Side-chain replacements in a nanobody directed at a DUF4440 domain-containing protein

A glutamate on a strand of the target, a DUF4440 domain-containing protein, lay against the first binding loop (CDR1) of a 123-residue nanobody. Around it stood a methionine, a helical face, and a patch of mixed charges. All structures and binding effects described here were computed, not measured.

Target sequence: MSEAENEIVEQHRLIEALLRGEATEESLAAFAGVLTPRFEIWMPDGEVGRRADVVDGIARSAGSDPGLRITIDAVRVVAADIATVVATYDEHHARPDGATSRRSTAVFVRDPDARHGLLWEHLHETWRPDPA

Starting binder: EVQLVESGGGLVQPGGSLRLSCAASGFFRGFYNMGWFRQAPGQEREFVALIDRETGKTDYSDSARGRFTISRDNAKNTVYLQMNSLKPEDTGVYFCAAVVPGQTDYLAGVAYWGQGTQVTVSS

Predicted starting complex, target first:
Amino acid sequence: MSEAENEIVEQHRLIEALLRGEATEESLAAFAGVLTPRFEIWMPDGEVGRRADVVDGIARSAGSDPGLRITIDAVRVVAADIATVVATYDEHHARPDGATSRRSTAVFVRDPDARHGLLWEHLHETWRPDPA
Amino acid sequence: EVQLVESGGGLVQPGGSLRLSCAASGFFRGFYNMGWFRQAPGQEREFVALIDRETGKTDYSDSARGRFTISRDNAKNTVYLQMNSLKPEDTGVYFCAAVVPGQTDYLAGVAYWGQGTQVTVSS
Repeated sequence: MSEAENEIVEQHRLIEALLRGEATEESLAAFAGVLTPRFEIWMPDGEVGRRADVVDGIARSAGSDPGLRITIDAVRVVAADIATVVATYDEHHARPDGATSRRSTAVFVRDPDARHGLLWEHLHETWRPDPA
Repeated sequence: EVQLVESGGGLVQPGGSLRLSCAASGFFRGFYNMGWFRQAPGQEREFVALIDRETGKTDYSDSARGRFTISRDNAKNTVYLQMNSLKPEDTGVYFCAAVVPGQTDYLAGVAYWGQGTQVTVSS
């Protein structure tokens, strides 16, 4: 698997575990530790979250969604050089009360000390209207 | 700084209508459902309406169902409560709230409260 695919899958495994109430305190630190200080997420509805907003939000939401399952597919590196990786992927959320899907572009900066050599610099998400 | 700012409250006659608005800022709302609660004097806060942040599915208290409608405008980061066929029993302070998902008791899941807006239904 590519470094980008490994990082995308692992980060979403951590998110799933945190929201399901199945994570340790180390899981939150692992989630936060791969976000750069400048990290932003652009949500499908246009909301912008900065690093602190996202970390605080997931910490406050820990254990709140025990029925959540997250699946990642369609990972593709669309650009890469010595400093930067850009990848796209699909993210599927399933819950007892419904399912949603997102199509995302992630921008990573390379850092050899990071768990997969990548830190999240930017994430732009759109709704995928039609999960297969 | 977290802000949930309600507006649109006021004095109205029985049978009238009001539309409440809640402007949200200072927190990442992507992890929260949005809801309305109310509190009459001497009473505990009670659930009125909730809208799911991803699906848009709504839920209502028994007293609100059929008369009140929660909606949202994501471009304006605003949640609304349209209140029709108002009764004196609807009098109270109405609070916008950010509610963590997955709770069976919505009140227990409130992470952030607004300051409240007064609704008074009387002749």

Numbering runs sequentially along each chain, not by an antibody scheme, making that target glutamate E47. Every replacement was made in the binder, and each variant was built on and compared with the incumbent, the best design so far.

1. F31->I replaced a CDR1 phenylalanine that rested on G57 and I58 of the target helix. The mutant was classified as affinity-reducing in the prediction, and the starting design stayed. No reliable bound arrangement emerged. A shorter, branched side chain may have covered the helix less well than a flat ring.

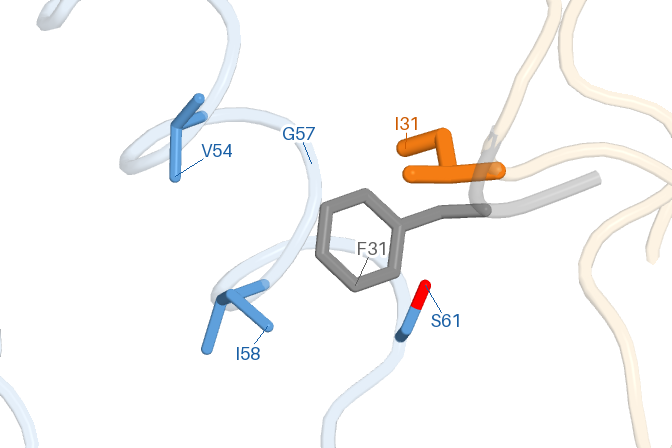
F31->I beside target V54, G57, I58 and S61, with the old side chain gray, the new one orange and target residues blue. These views use one predicted model apiece and draw its polar contacts as dashes; the description keeps to bonds found in a majority of the models.

2. Y32->R + K57->S + V100->I involved all three loops. Binder Y32 had grazed target R60, K57 had hydrogen-bonded to the backbone of target D97, and V100 had leaned on target S64. The sequence containing these replacements was predicted to bind far more loosely and was set aside. Its position on the target was uncertain, leaving the cause unresolved.

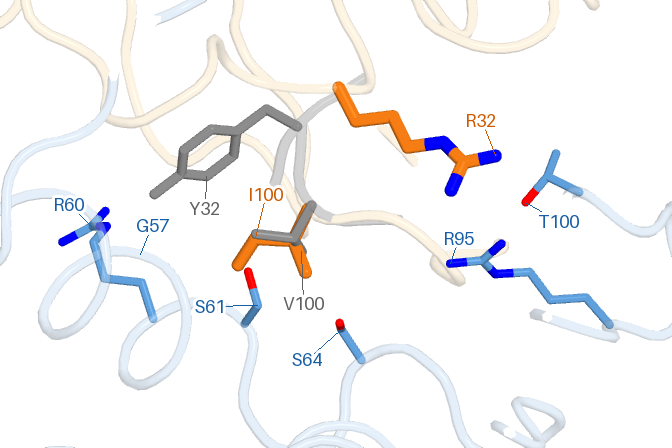
Y32->R and V100->I, overlaid on the earlier pose, near target R60, S61 and S64.

3. F31->Q + G102->A + A111->Y changed the ring on target G57 and I58, a glycine bonded backbone to backbone with target S64, and an alanine just reaching target R60. Under these replacements, the modelled interface became much weaker, and the incumbent stood. No dependable complex formed. Polar glutamine plausibly suited the nonpolar patch poorly, although its effect was not isolated.

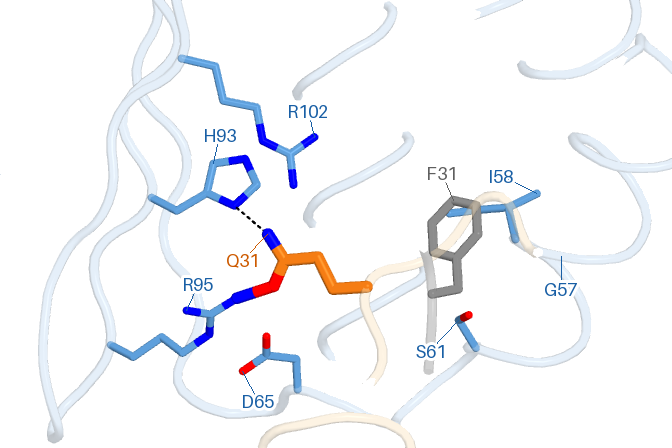
F31->Q with target G57, I58 and S61.

4. G30->Y added a large side chain where the binder had offered only a backbone hydrogen bond to target E47. In a word, the prediction was better, and this variant became the incumbent. Y30 kept that bond, packed against target M43 and hydrogen-bonded to target R102, which probably contributed to the gain. Elsewhere, binder E54 gained a hydrogen bond to target H93 and binder K57 a salt bridge to target D97, while packing against target W127 and R60 was lost.

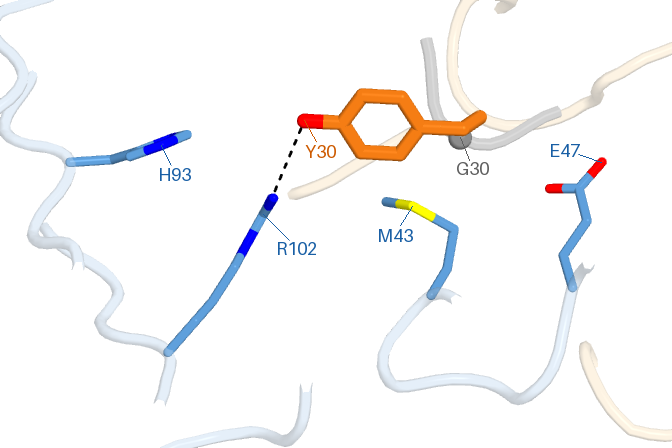
G30->Y with target M43, E47, H93 and R102.

5. F31->L exchanged the ring that now covered target V54, G57 and I58. In this variant, predicted recognition of the target was far poorer than in the incumbent, which was kept. The binder could not be placed with confidence. Since leucine and isoleucine had each fallen short alone, the patch apparently called for the size or flatness of phenylalanine as well as its hydrophobicity.

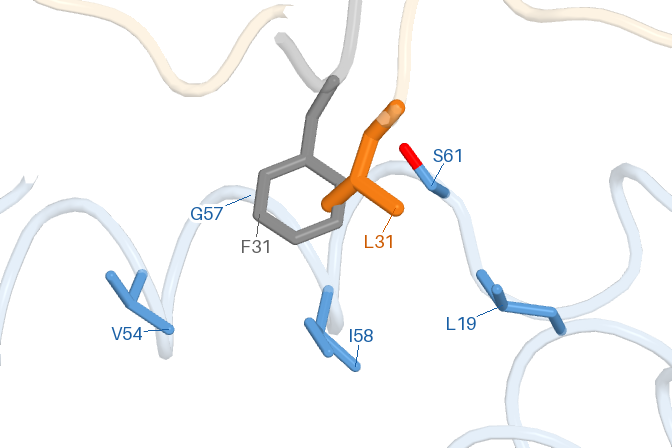
F31->L with target L19, V54, G57 and I58.

6. F28->H + Y30->V + R53->Y altered CDR1 and CDR2. Binder F28 had spread across target M43, E47, V48, G49, D53 and V54; Y30 had engaged target M43, E47 and R102; and R53 had brushed target S64 and D65. The computed classification was strongly affinity-reducing, and nothing was carried forward. No trustworthy structure resulted. Placing a more polar ring in the broad footprint of F28 was one possible cause.

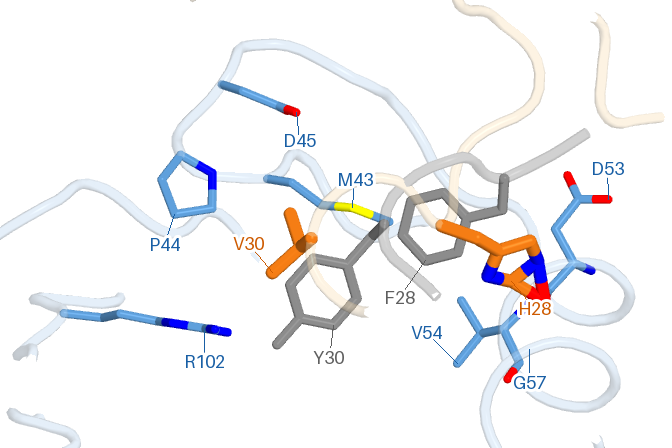
F28->H and Y30->V with target M43, D53, V54 and R102.

7. R29->L + V100->H replaced an arginine that packed against and formed a salt bridge with target E47, and a valine that now only skimmed target R60. This sequence was predicted to bind about as tightly as the incumbent, which remained. L29 kept only the backbone bond to target E47, while H100 packed against target R60. Binder R53 gained a salt bridge to target D65, and binder K57 lost its bridge to target D97. Gains and losses may have cancelled.

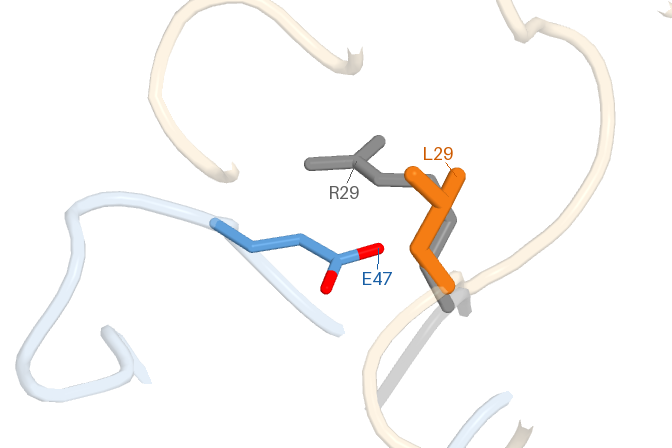
R29->L beside target E47.

8. F27->W + R29->Y enlarged a ring in slight contact with target E47 and replaced the arginine paired with that glutamate. Under this pair, the predicted interface became far weaker, so the incumbent held. With no settled pose to inspect, crowding of an already aromatic loop could only be suspected.

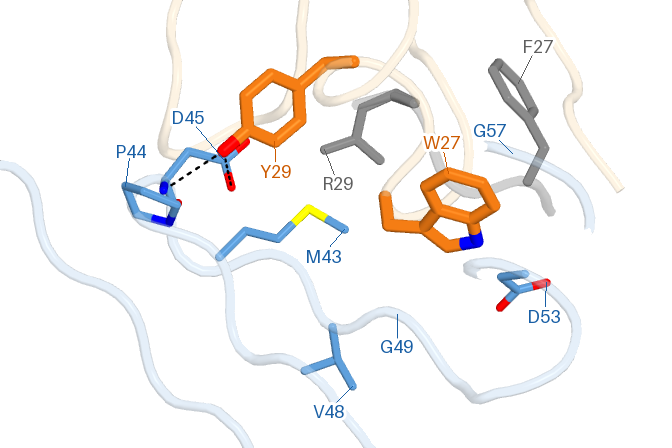
F27->W and R29->Y with target M43, D45, V48 and D53.

9. R29->K + V100->H again changed the arginine paired with target E47 and the valine near target R60. The computed verdict, in a word, was better, and both replacements entered the incumbent. K29 preserved the salt bridge, packing and backbone bond, while H100 only grazed target R60 and S61. Binder E54 regained target W127, and binder K57 lost its bridge to target D97. Variant 7 differed only in having leucine at 29, suggesting that a positive charge suited the neighboring glutamate.

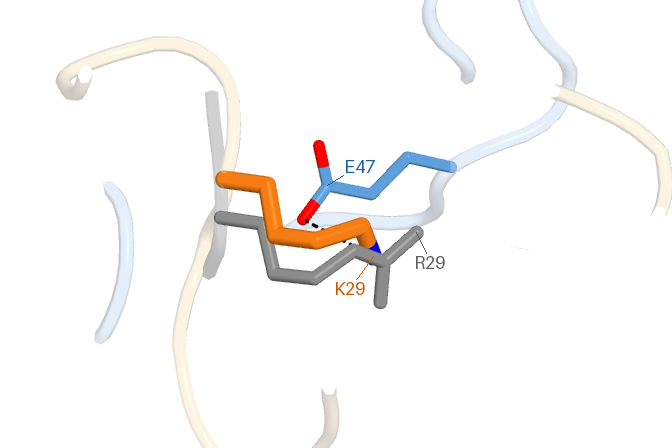
R29->K beside target E47.

10. F27->R + F28->I + P101->I replaced light contacts from F27 to target E47 and from P101 to target S64, along with the packing of F28 over target I41, M43, E47, G49, D53 and V54. Predicted recognition was much poorer than in the incumbent, and the variant was dropped. It had no credible docked position. Loss of the F28 ring was a reasonable but unproven explanation.

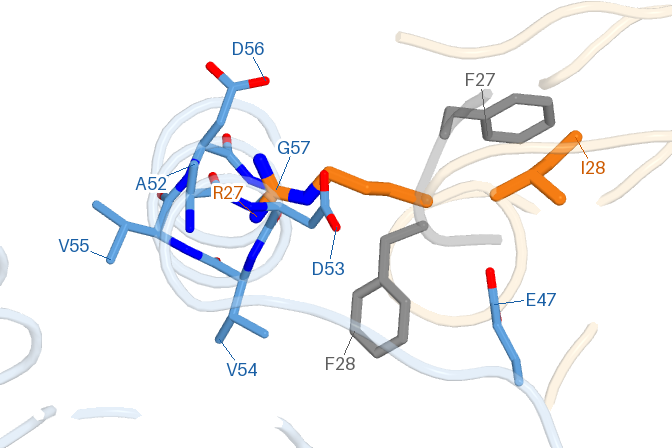
F27->R and F28->I, overlaid on the earlier pose, near target E47, D53 and V54.

11. F28->Y + F31->Q + R53->Y added a hydroxyl to that broadly packed ring, removed the ring on target G57, I58 and S61, and replaced an arginine now paired with target D45 and E47. The mutant was predicted to be strongly affinity-reducing, and the incumbent stayed. Its contacts could not be established; added polarity at the packing sites and lost charge pairing could each have contributed.

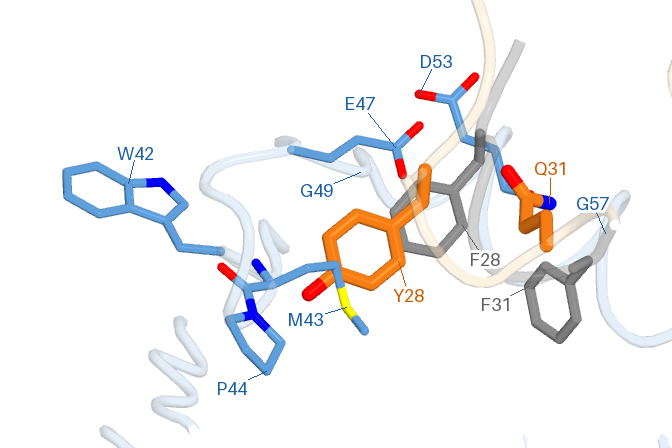
F28->Y and F31->Q, overlaid on the earlier pose, near target M43, E47, D53 and G57.

12. D52->R + H100->F + P101->Q changed lightly engaged positions. Binder D52 had no lasting partner, H100 skimmed target R60 and S61, and P101 brushed target S64. The sequence was predicted to bind more tightly and became the incumbent. R52 formed a salt bridge with target D97, F100 packed against target R60, S61 and S64, and Q101 hydrogen-bonded to target R95. Together these seemed to outweigh some lost packing at binder F28 and K29.

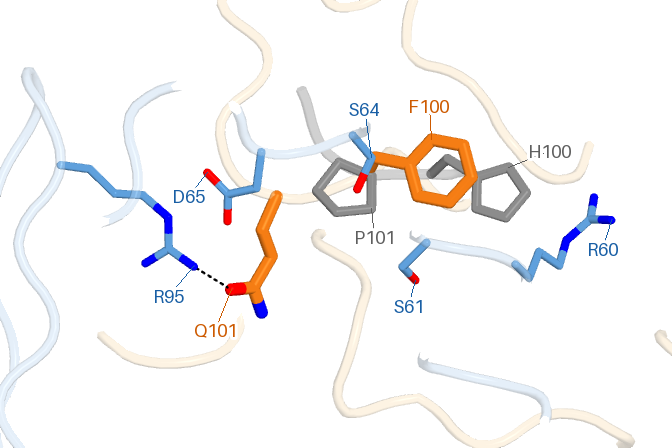
H100->F and P101->Q with target R60, S61, S64 and R95.

13. R52->N + F100->P + Q103->S replaced the partner of target D97, the ring on target R60, S61 and S64, and a glutamine bonded to the backbone of target S64. Under these replacements, the modelled interface became weaker, and none was kept. N52 and S103 found no steady partners, and P100 packed only against target R60. Binder E54 also lost its bonds to target R95 and T100. New helix contacts from binder F31 and G102 apparently did not compensate.

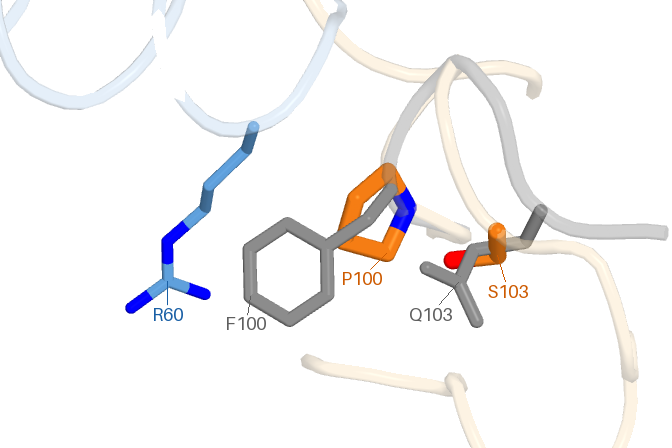
F100->P and Q103->S near target R60, with the old binder overlaid on the new pose.

14. Y30->G + R52->S + Y112->F removed the ring on target M43 and R102, the charge paired with target D97, and the hydroxyl of a tyrosine hydrogen-bonded to target R60. In a word, the prediction was neutral, and the incumbent remained. G30 kept the backbone bond to target E47, S52 had no stable contact, and F112 packed against target R60. The contacts did not explain why the losses cost so little; the benefit of Y30 may have depended on its surroundings.

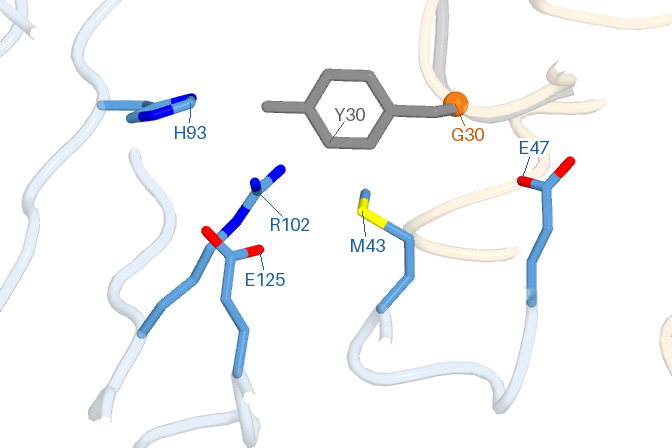
Y30->G with target M43, E47 and R102.

15. K29->F + V99->I + Q101->R changed the lysine paired with target E47, a valine without a regular partner, and the glutamine bonded to target R95. Computed recognition was poorer than in the incumbent, which was retained. F29 packed against target E47 without a salt bridge, and I99 stayed unengaged. R101 paired with target D65 but lay close to the like charge of target R95. Less favorable electrostatics was a plausible cause.

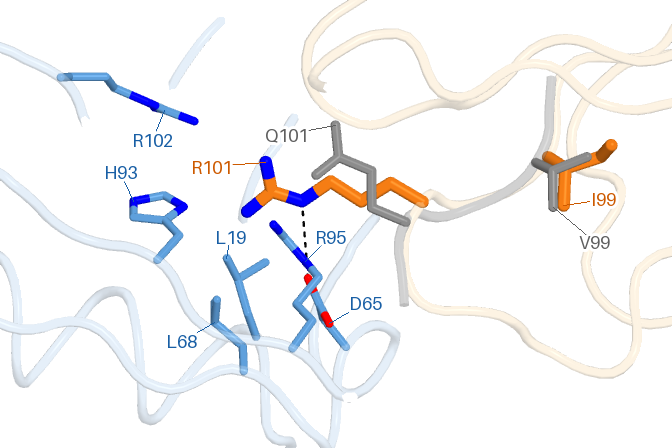
V99->I and Q101->R with target L19, D65, H93 and R95.

16. Y30->V + F100->K + Q103->S replaced the tyrosine on target M43, E47 and R102, the ring on target R60, S61 and S64, and the glutamine bonded to target S64. This sequence was predicted to bind more tightly and became the incumbent. The binder shifted: V30 packed against target M43 and E47, K100 lay on target G63 and S64, and S103 had no steady partner. Binder F27 took over from F28 on target M43 and E47, and binder V2 reached target R60. Both V30 and S103 had appeared in losing variants, so the gain probably reflected the combination and its new fit.

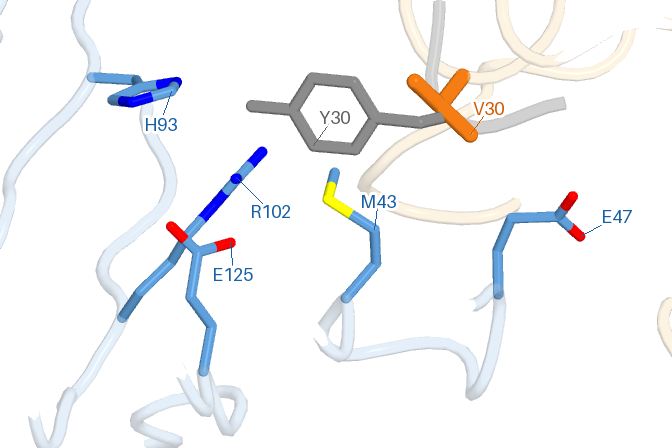
Y30->V with target M43, E47 and R102.

17. F28->Y + Y32->I changed a ring that now only brushed target G57, R60 and S61, and a tyrosine that packed against target S61 and S64 while bonding to the backbone of target R60. The predicted classification was strongly affinity-reducing, and the incumbent stood. No reliable complex was obtained. Y32 seemed to have more to lose, although F28->Y could not be cleared.

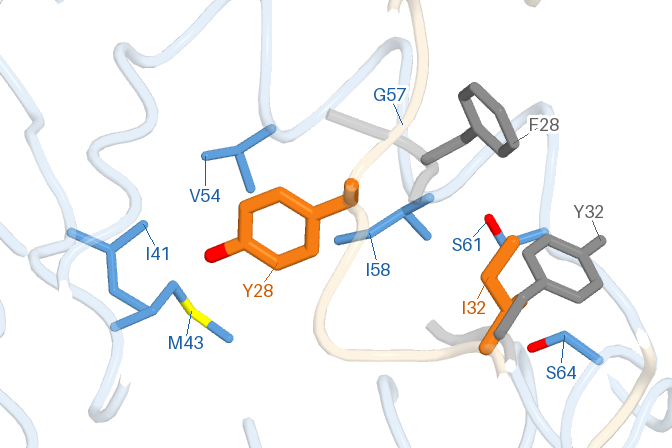
F28->Y and Y32->I, overlaid on the earlier pose, near target G57, S61 and S64.

18. F27->R + K29->N + E54->T replaced the ring now spanning the target strands and helix, the lysine paired with target E47, and a glutamate contacting target H93, R95, T100, R102 and W127. Under these replacements, the computed interface became far weaker, and the variant was discarded. Its placement was uncertain, but removing nonpolar packing and charge pairing together probably explained the decline.

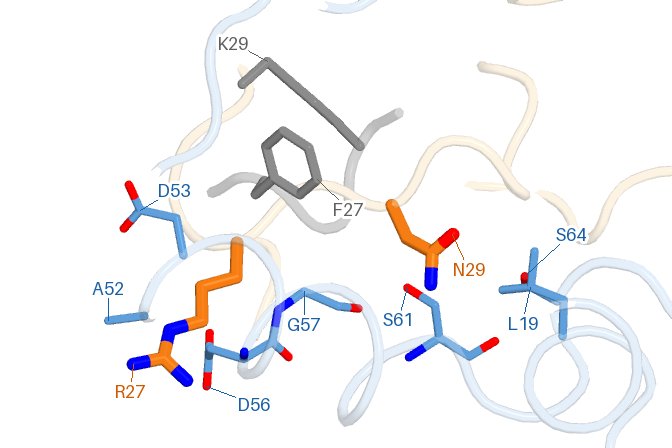
F27->R and K29->N, overlaid on the earlier pose, near target D53, D56 and G57.

The best design overall was variant 16, which had a confidently modelled interface and was predicted to bind far better than the start. It carried R29->K + G30->V + D52->R + V100->K + P101->Q + Q103->S.

Final binder: EVQLVESGGGLVQPGGSLRLSCAASGFFKVFYNMGWFRQAPGQEREFVALIRRETGKTDYSDSARGRFTISRDNAKNTVYLQMNSLKPEDTGVYFCAAVKQGSTDYLAGVAYWGQGTQVTVSS

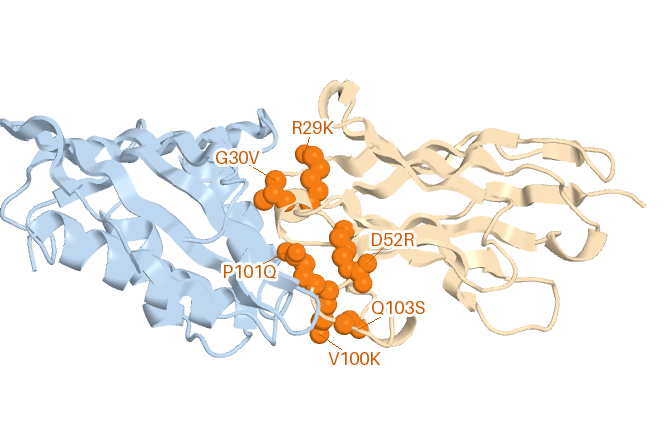
The final complex, with the target pale blue, the binder pale orange and side chains differing from the start as orange spheres.

The predictions favored an aromatic CDR1. Binder F31, on target L19, G57, I58 and S61, had the clearest support, because it was tested alone. In the final pose, binder F27 covered target I41, M43, E47 to G49 and the adjacent helix, and binder Y32 lay on target S61 and S64. Every variant replacing binder F27, F28 or Y32 fared far worse, though always with other replacements present.

Around these rings, the predictions favored complementary polar side chains: binder K29 opposite target E47, R52 opposite target D97, R53 opposite target D45, and E54 opposite target R95 and R102, with uncharged Q101 bonding to both target D65 and R95. Binder positions 30 and 100 accepted several side chains depending on context, ending as valine and lysine. The changes to avoid, on this computed evidence, were aliphatic or polar substitutes for the CDR1 phenylalanines and, less certainly, an aromatic residue at binder position 29 or a positive charge beside target R95.